Designing a small binder for an archaeal DUF2283 protein

How do you grip a surface that mixes oily side chains with charged ones? That is the problem posed by this site on an archaeal DUF2283 domain-containing protein. Tyrosines and methionines offer surfaces to pack against, but beside them lie acidic groups that are costly to take out of water without a partner.

Here is the target: MTEDDGDGVTARYYEAGGERVLTFERDGRTAALAQNSEGYAMVTVRPDPDGDELERYYGFDMALDHAAERLGVHVADLPVPDEAADMGM

And here is our starting minibinder, 73 residues long: SNIPVEEFKQQILKRVKWRARKNGFSISEDEAEKIVEEVFSHFEFEDGLVEEYQFELIQLLADVLVDEWIAQQ

All the structures are computer models, and every effect on binding is predicted from them rather than measured.

The binder's first helix lies across the target's strand residues Glu55, Arg56 and Tyr57, its loop residue Tyr58, and its helical Asp61, Met62 and Asp65. The binder's third helix meets the target's loops at Tyr40 and Tyr58. We compare each design with the best so far, which we call the template. Substitutions are always in the binder.

We begin with Ile70Leu in the third helix, where the isoleucine has no lasting contact with the target. Introducing it is predicted to leave binding essentially intact. The leucine is also out of reach, so the interface probably never feels the exchange. We keep the starting template.

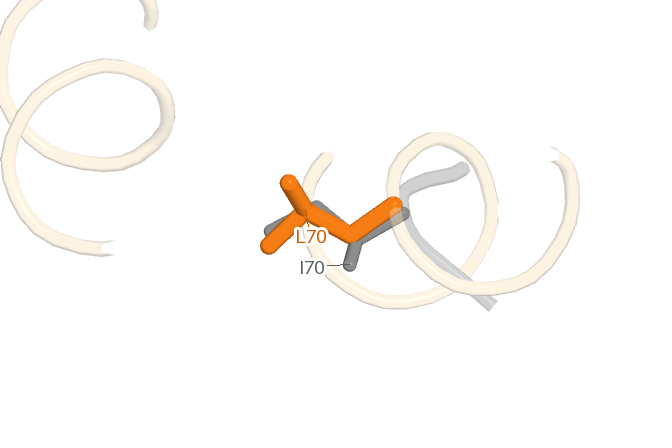
Ile70Leu, with the old side chain gray and the new one orange; target residues, blue in these close-ups, are too distant to appear here. Each close-up shows one of several predicted models, with close polar atoms joined by dashes; the text goes by what most predictions agree on, which may be fewer bonds.

Now consider Glu7Gln + Phe8Thr + Lys14Arg + Arg15Tyr, all in the first helix. Glu7 grazes the target's Tyr58, and Phe8 rests against it. Lys14 pairs with target Glu55, hydrogen-bonds to the Arg56 backbone and leans on Tyr57, while Arg15 pairs with target Asp61 and lies against Met62. This variant is expected to bind far less tightly than the template. No reliable bound arrangement emerges. Losing an aromatic ring while disturbing the salt bridges could explain that, but we cannot divide the blame.

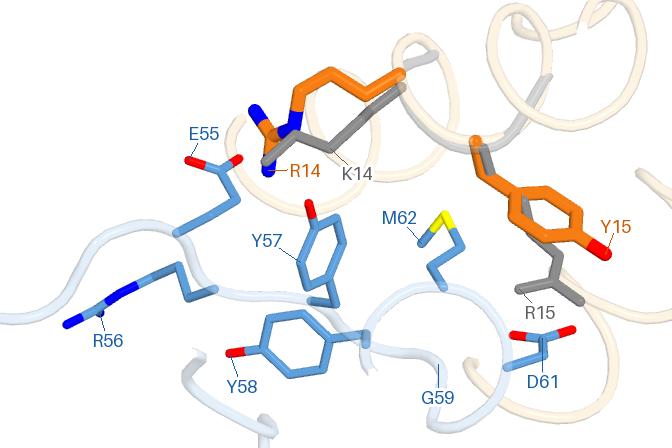
Lys14Arg and Arg15Tyr, overlaid on the earlier pose, beside target Glu55, Asp61 and Met62.

Next comes Ile3Trp + Glu7Trp + Gln11Asp + Arg15Gly. Ile3 and Gln11 sit against the target's Tyr58, Glu7 brushes it, and Arg15 holds target Asp61 and Met62. Following these substitutions, the predicted complex is much less stable, and its geometry is uncertain. Glycine removes a positive side chain and tends to loosen helices, while aspartate brings negative charge toward an acidic surface. Either could contribute, as could the bulky tryptophans.

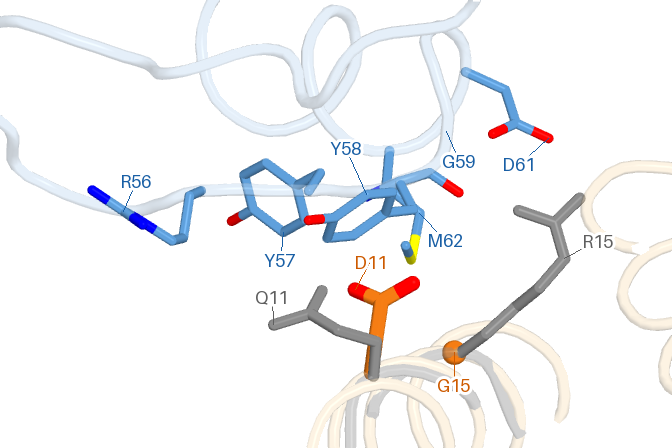
Gln11Asp and Arg15Gly, overlaid on the earlier pose, near target Tyr58, Asp61 and Met62.

Glu56Gly takes a side chain off the third helix, one that only skims the target's Tyr40. Once it is introduced, the binder is predicted to be neither tighter nor weaker. The glycine makes no lasting contact, and binder Gln11 gains a hydrogen bond to the backbone of target Tyr58. The glutamate seems to contribute little in this template, which stays as it is.

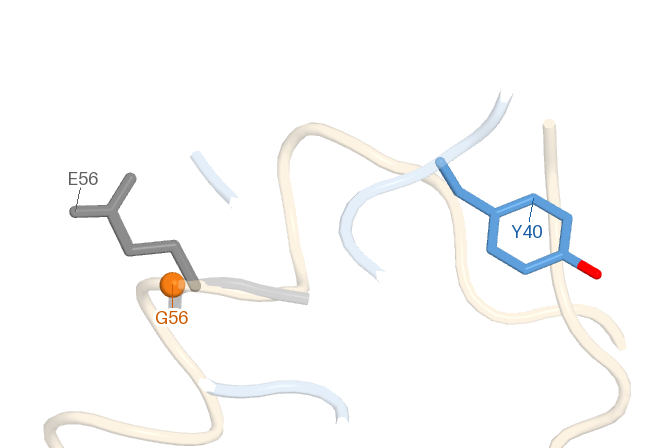
Glu56Gly near the target's Tyr40.

Its neighbor is the subject of Phe55Leu. The phenylalanine rests on the target's Tyr40. Adding this substitution should, by the prediction, make binding tighter. Leucine rests on the same tyrosine, so the contacts alone do not explain the gain; perhaps the smaller, more flexible side chain fits the loop more easily. This design becomes the template.

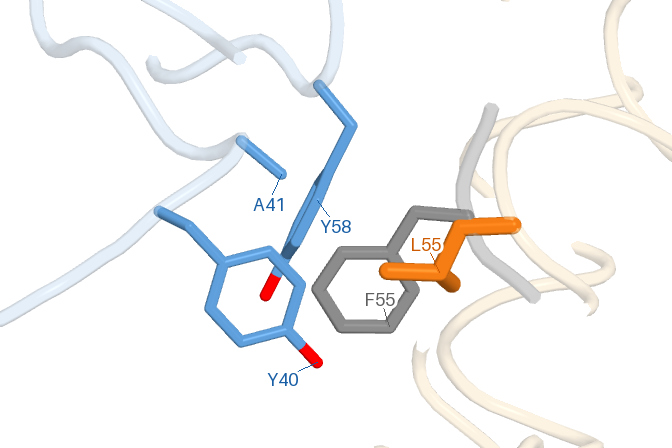
Phe55Leu beside target Tyr40, Ala41 and Tyr58.

We turn to Arg15Tyr by itself, replacing the arginine that pairs with target Asp61 and lies along Met62. Introducing it is predicted to lower binding sharply, and the model finds no convincing way to dock the binder. Tyrosine could cover a methionine, but it offers the aspartate no countercharge, which is the likely trouble.

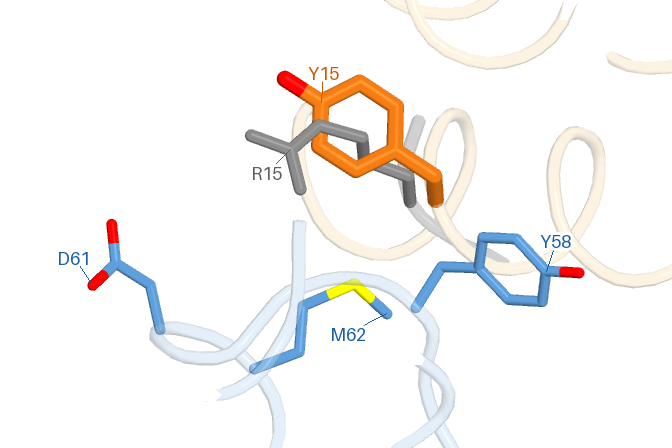
Arg15Tyr with target Tyr58, Asp61 and Met62.

Back in the third helix, we try Gln59Phe. In the present template, the glutamine makes only glancing contact with the target's Tyr58 and Gly59. Taken alone, this variant may well bind more tightly than the template, the model says. The phenylalanine settles against target Tyr58, Gly59 and Met89. Meanwhile, binder Gln11 reaches target Met42, and binder Lys14 reaches Met62. Glycine leaves room for a flat ring, and the flanking tyrosine and methionine offer nonpolar surface, so the ring probably fills space that glutamine used poorly. We carry Phe59 forward.

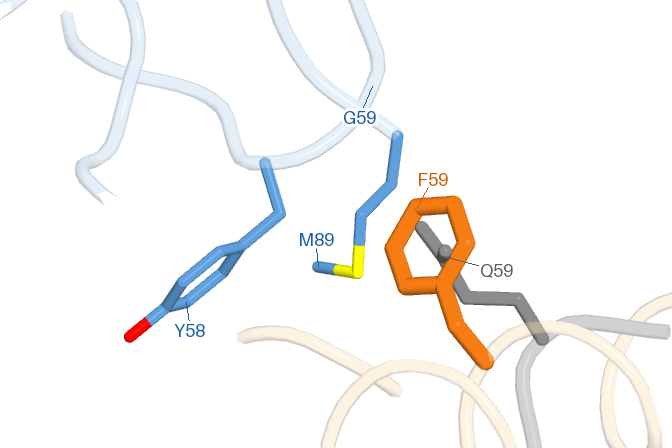
Gln59Phe among target Tyr58, Gly59 and Met89.

Now take Phe8Tyr + Gln11His + Phe25Lys + Leu57Arg. Phe8 lies on the target's Tyr58, and Gln11 on its Met42 and Tyr58; Phe25 and Leu57 have no regular partner across the interface. Following these substitutions, the computed complex is more stable. Tyr8 keeps the contact with target Tyr58, His11 lies against target Arg56 and Tyr58, and Lys25 and Arg57 remain unengaged. The histidine ring may suit those flat neighbors, and added positive charge may suit an acidic target, but no single substitution can claim the gain. All four enter the template.

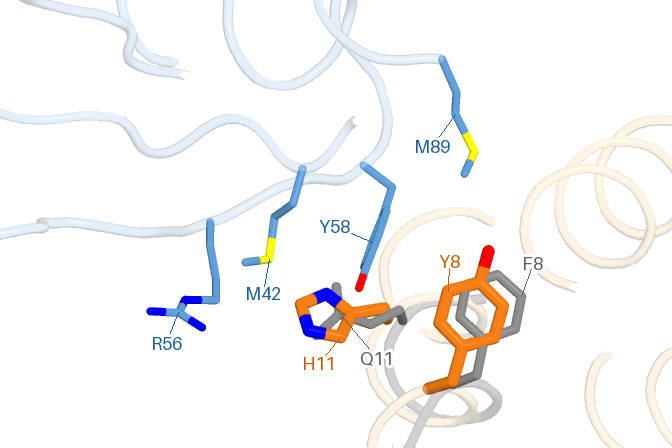
Gln11His and Phe8Tyr near target Met42, Arg56, Tyr58 and Met89.

Arg15Gln puts a neutral polar side chain in place of the arginine that engages target Asp61 and Met62. Once it is introduced, the binder is predicted to become far weaker. Glutamine scarcely reaches Met62, and the binder's His11 contact and Lys14 hydrogen bond with target Arg56 both disappear. Binder Lys22 pairs with Asp61 instead, without rescuing the design. So the position of the charge seems to matter as well as its presence.

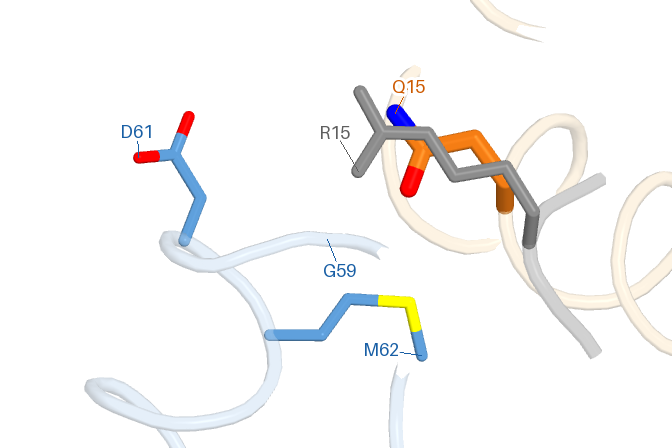
Arg15Gln facing target Gly59, Asp61 and Met62.

With Tyr8Ser, we replace the ring that rests on the target's Tyr58. Adding this substitution should make modelled binding much weaker. Serine falls out of contact, and although binder Leu55 now meets Tyr58, binder Lys14 slips off target Tyr57 and Met62. The ring probably both covers Tyr58 and helps seat the first helix.

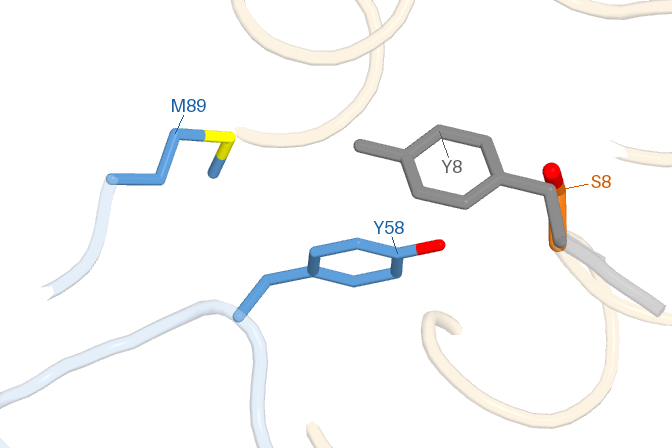
Tyr8Ser near target Tyr58 and Met89.

Next is Asn2Arg + Lys14Phe + Arg15Asp + Glu52Asp. The backbone of Asn2 hydrogen-bonds to the target's Tyr40, and Glu52 leans on that same residue. Lys14 and Arg15 form the salt bridges to target Glu55 and Asp61. Introducing this set is predicted to lower binding steeply, leaving no trustworthy model of the complex. Both acids lose their partners, and Asp15 would face a like charge, a plausible cause although the effects are entangled.

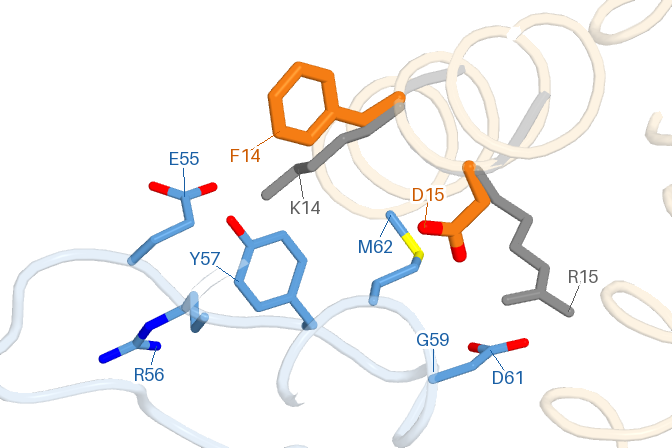
Lys14Phe and Arg15Asp, overlaid on the earlier pose, opposite target Glu55, Asp61 and Met62.

Glu52Thr shortens a third-helix side chain that leans on the target's Tyr40. Taken alone, this variant is expected to bind about as tightly as the template. Threonine only brushes the tyrosine, which suggests that neither the glutamate's charge nor its full reach is essential. The template keeps Glu52.

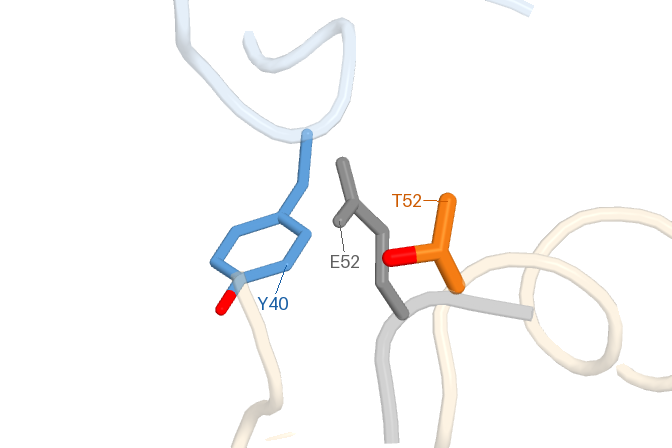
Glu52Thr beside the target's Tyr40.

Now we have Tyr8Val + Arg15Met + Glu52Val + Leu55Ile. Tyr8 covers target Tyr58, Arg15 engages target Asp61 and Met62, and Glu52 and Leu55 both touch target Tyr40. Following these substitutions, the predicted complex is far less stable. Val52 keeps Tyr40, and Ile55 touches Tyr40, Tyr58 and Met89. But Val8 hardly reaches Tyr58, Met15 retains Met62 without the salt bridge, and binder Phe59 leaves target Gly59. Extra nonpolar contact in one place apparently cannot repay these losses.

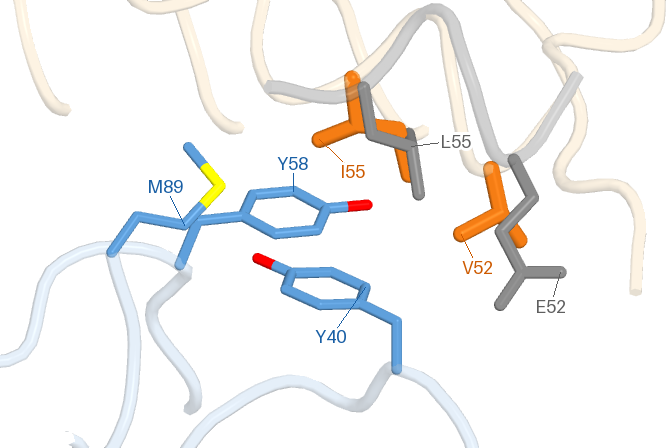
Leu55Ile and Glu52Val near target Tyr40, Tyr58 and Met89.

Consider Ser1Leu + Tyr8Arg + Lys14Arg + Phe59Tyr. The Ser1 backbone hydrogen-bonds to target Tyr40, Tyr8 covers target Tyr58, Lys14 spans the target's strand and Met62, and Phe59 sits on target Tyr58, Gly59 and Met89. Once these are introduced, the binder is predicted to be much weaker, with no dependable placement on the target. Losing the ring at position 8 is one suspect, and pushing a hydroxyl into the nonpolar patch at position 59 is another.

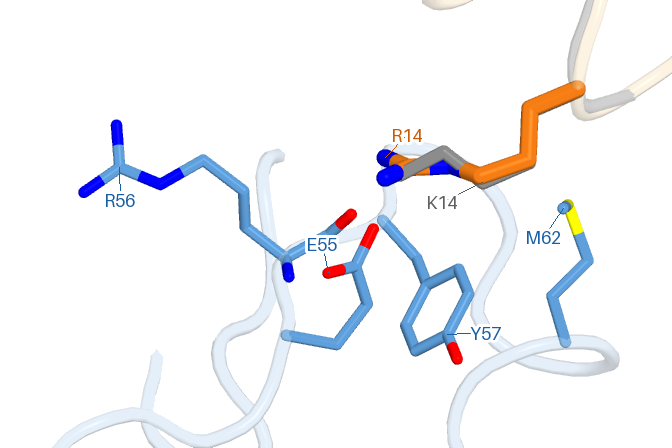
Lys14Arg, overlaid on the earlier pose, with target Glu55, Arg56, Tyr57 and Met62.

Ser1Ile + Arg15Ile + Glu52Ile + Leu55Ile changes three residues that meet the target's Tyr40, along with the arginine paired to its Asp61. Adding these isoleucines should weaken computed binding greatly. The model cannot settle on a bound structure. Isoleucine cannot form the salt bridge, which fits the other results at position 15, though the remaining substitutions may also matter.

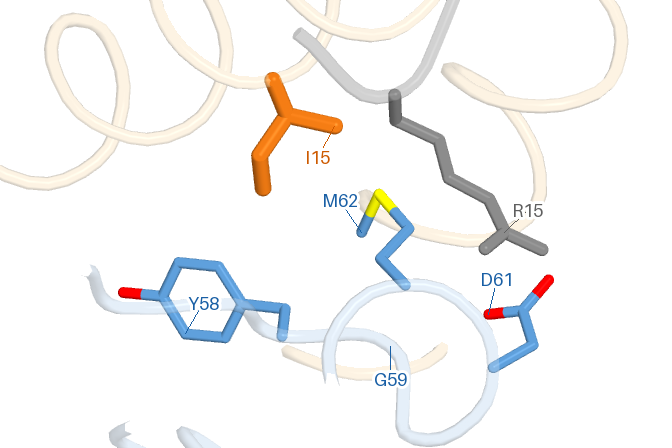
Arg15Ile near target Tyr58, Gly59, Asp61 and Met62.

In Tyr8Phe + His11Gln + Arg15Tyr + Lys25Phe, three positions return to their starting residues. Tyr8 touches target Tyr58, His11 touches target Arg56 and Tyr58, Arg15 holds target Asp61 and Met62, and Lys25 has no steady partner. Introducing the set is predicted to lower binding drastically, and the docking is again unreliable. Since the restored residues all belong to earlier templates, and Arg15Tyr is damaging alone, that substitution is the likeliest cause.

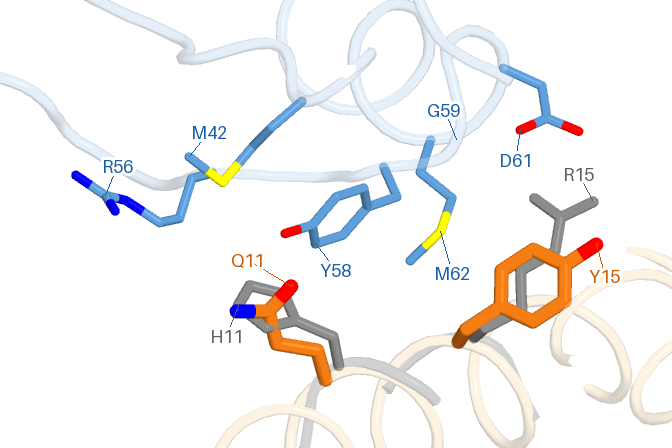
His11Gln and Arg15Tyr, overlaid on the earlier pose, near target Arg56, Tyr58, Asp61 and Met62.

His11Lys replaces the ring lying against the target's Arg56 and Tyr58. Taken alone, this variant may well bind far less tightly than the template, according to the prediction. We get no credible structure to inspect, but lysine would put a positive charge near target Arg56. Glutamine serves here in earlier templates, so repulsion is a more plausible reason than loss of the ring alone.

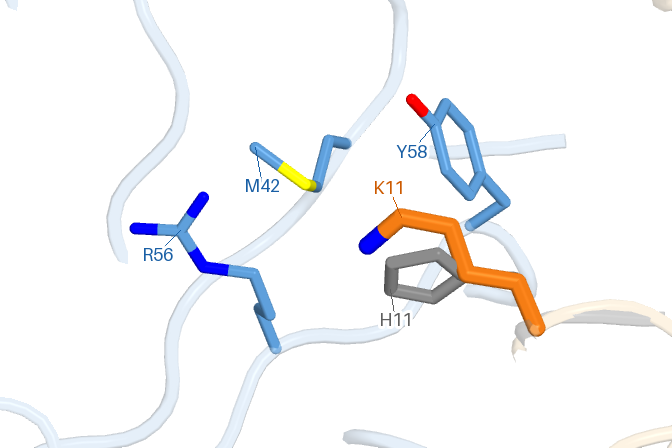
His11Lys, overlaid on the earlier pose, among target Met42, Arg56 and Tyr58.

Then comes Ser1Ile + Lys14Arg + Lys22Arg + Glu52Tyr. Ser1 and Glu52 meet the target's Tyr40, Lys14 engages target Glu55, Arg56, Tyr57 and Met62, and Lys22 has no lasting contact. Following these substitutions, the modelled complex is much less stable, and its arrangement is unresolved. Arginine's broader tip may not fit where Lys14 sits, or Tyr52 may crowd the target's loop. Lys14Arg always comes with other substitutions, so it remains only a suspect.

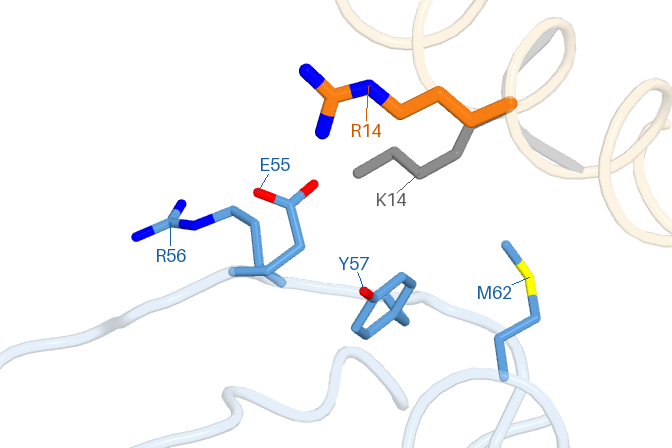
Lys14Arg, overlaid on the earlier pose, against target Glu55, Arg56, Tyr57 and Met62.

Ser1Phe alters the binder's first residue, whose backbone hydrogen-bonds to the target's Tyr40. Once it is introduced, the binder is predicted to be neither appreciably tighter nor weaker. The hydrogen bond goes, and the ring merely grazes target Tyr58. This end of the chain probably contributes little, and the template is unchanged.

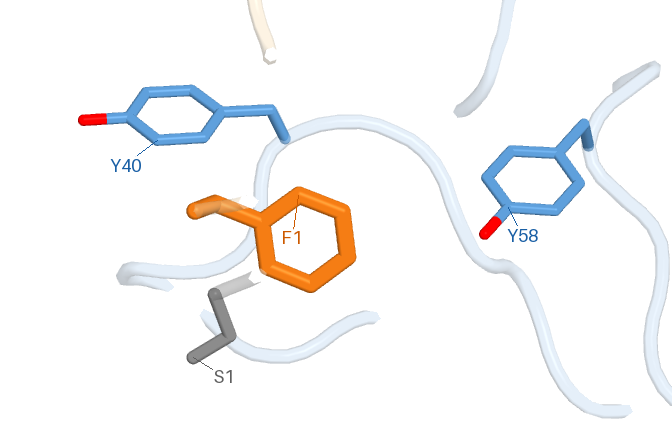
Ser1Phe near target Tyr40 and Tyr58.

The best design, then, carries Phe8Tyr + Gln11His + Phe25Lys + Phe55Leu + Leu57Arg + Gln59Phe. It is predicted to bind far better than the starting binder, and its interface is modelled with confidence.

Its sequence is: SNIPVEEYKQHILKRVKWRARKNGKSISEDEAEKIVEEVFSHFEFEDGLVEEYQLERIFLLADVLVDEWIAQQ

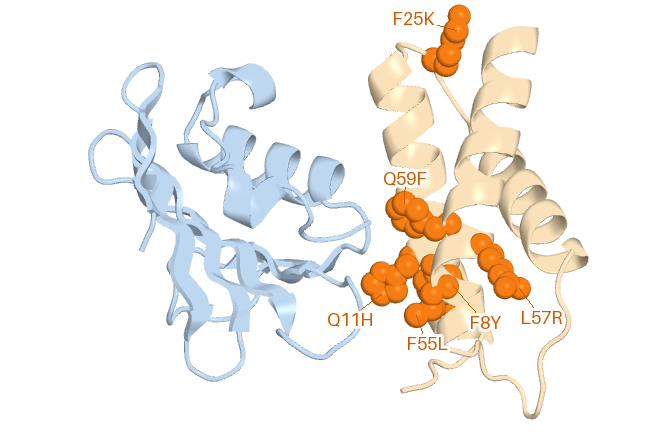
The final complex, with the target pale blue, the binder pale orange and side chains that differ from the start shown as orange spheres.

So what does this target want? The predictions favor a first helix that answers its acids with well-placed positive charges. Binder Arg15, against target Asp61 and Met62, is the clearest case, since every design replacing it fares far worse. Binder Lys14 pairs with target Glu55, and binder Trp18 covers target Asp61, Met62 and Asp65 while hydrogen-bonding to the last. Both look worth keeping, though Lys14 is never varied alone and Trp18 is never varied at all.

Around the target's loops, the predictions favor an aromatic ring at binder position 8 for Tyr58, histidine or glutamine at 11, leucine at 55 for Tyr40, and phenylalanine at 59 for Tyr58, Gly59 and Met89. Binder positions 1, 52, 56 and 70 tolerate the single substitutions tried. The models argue against a small side chain at 8, lysine at 11 beside the target's Arg56, and any trade of the Arg15 salt bridge for nonpolar contact.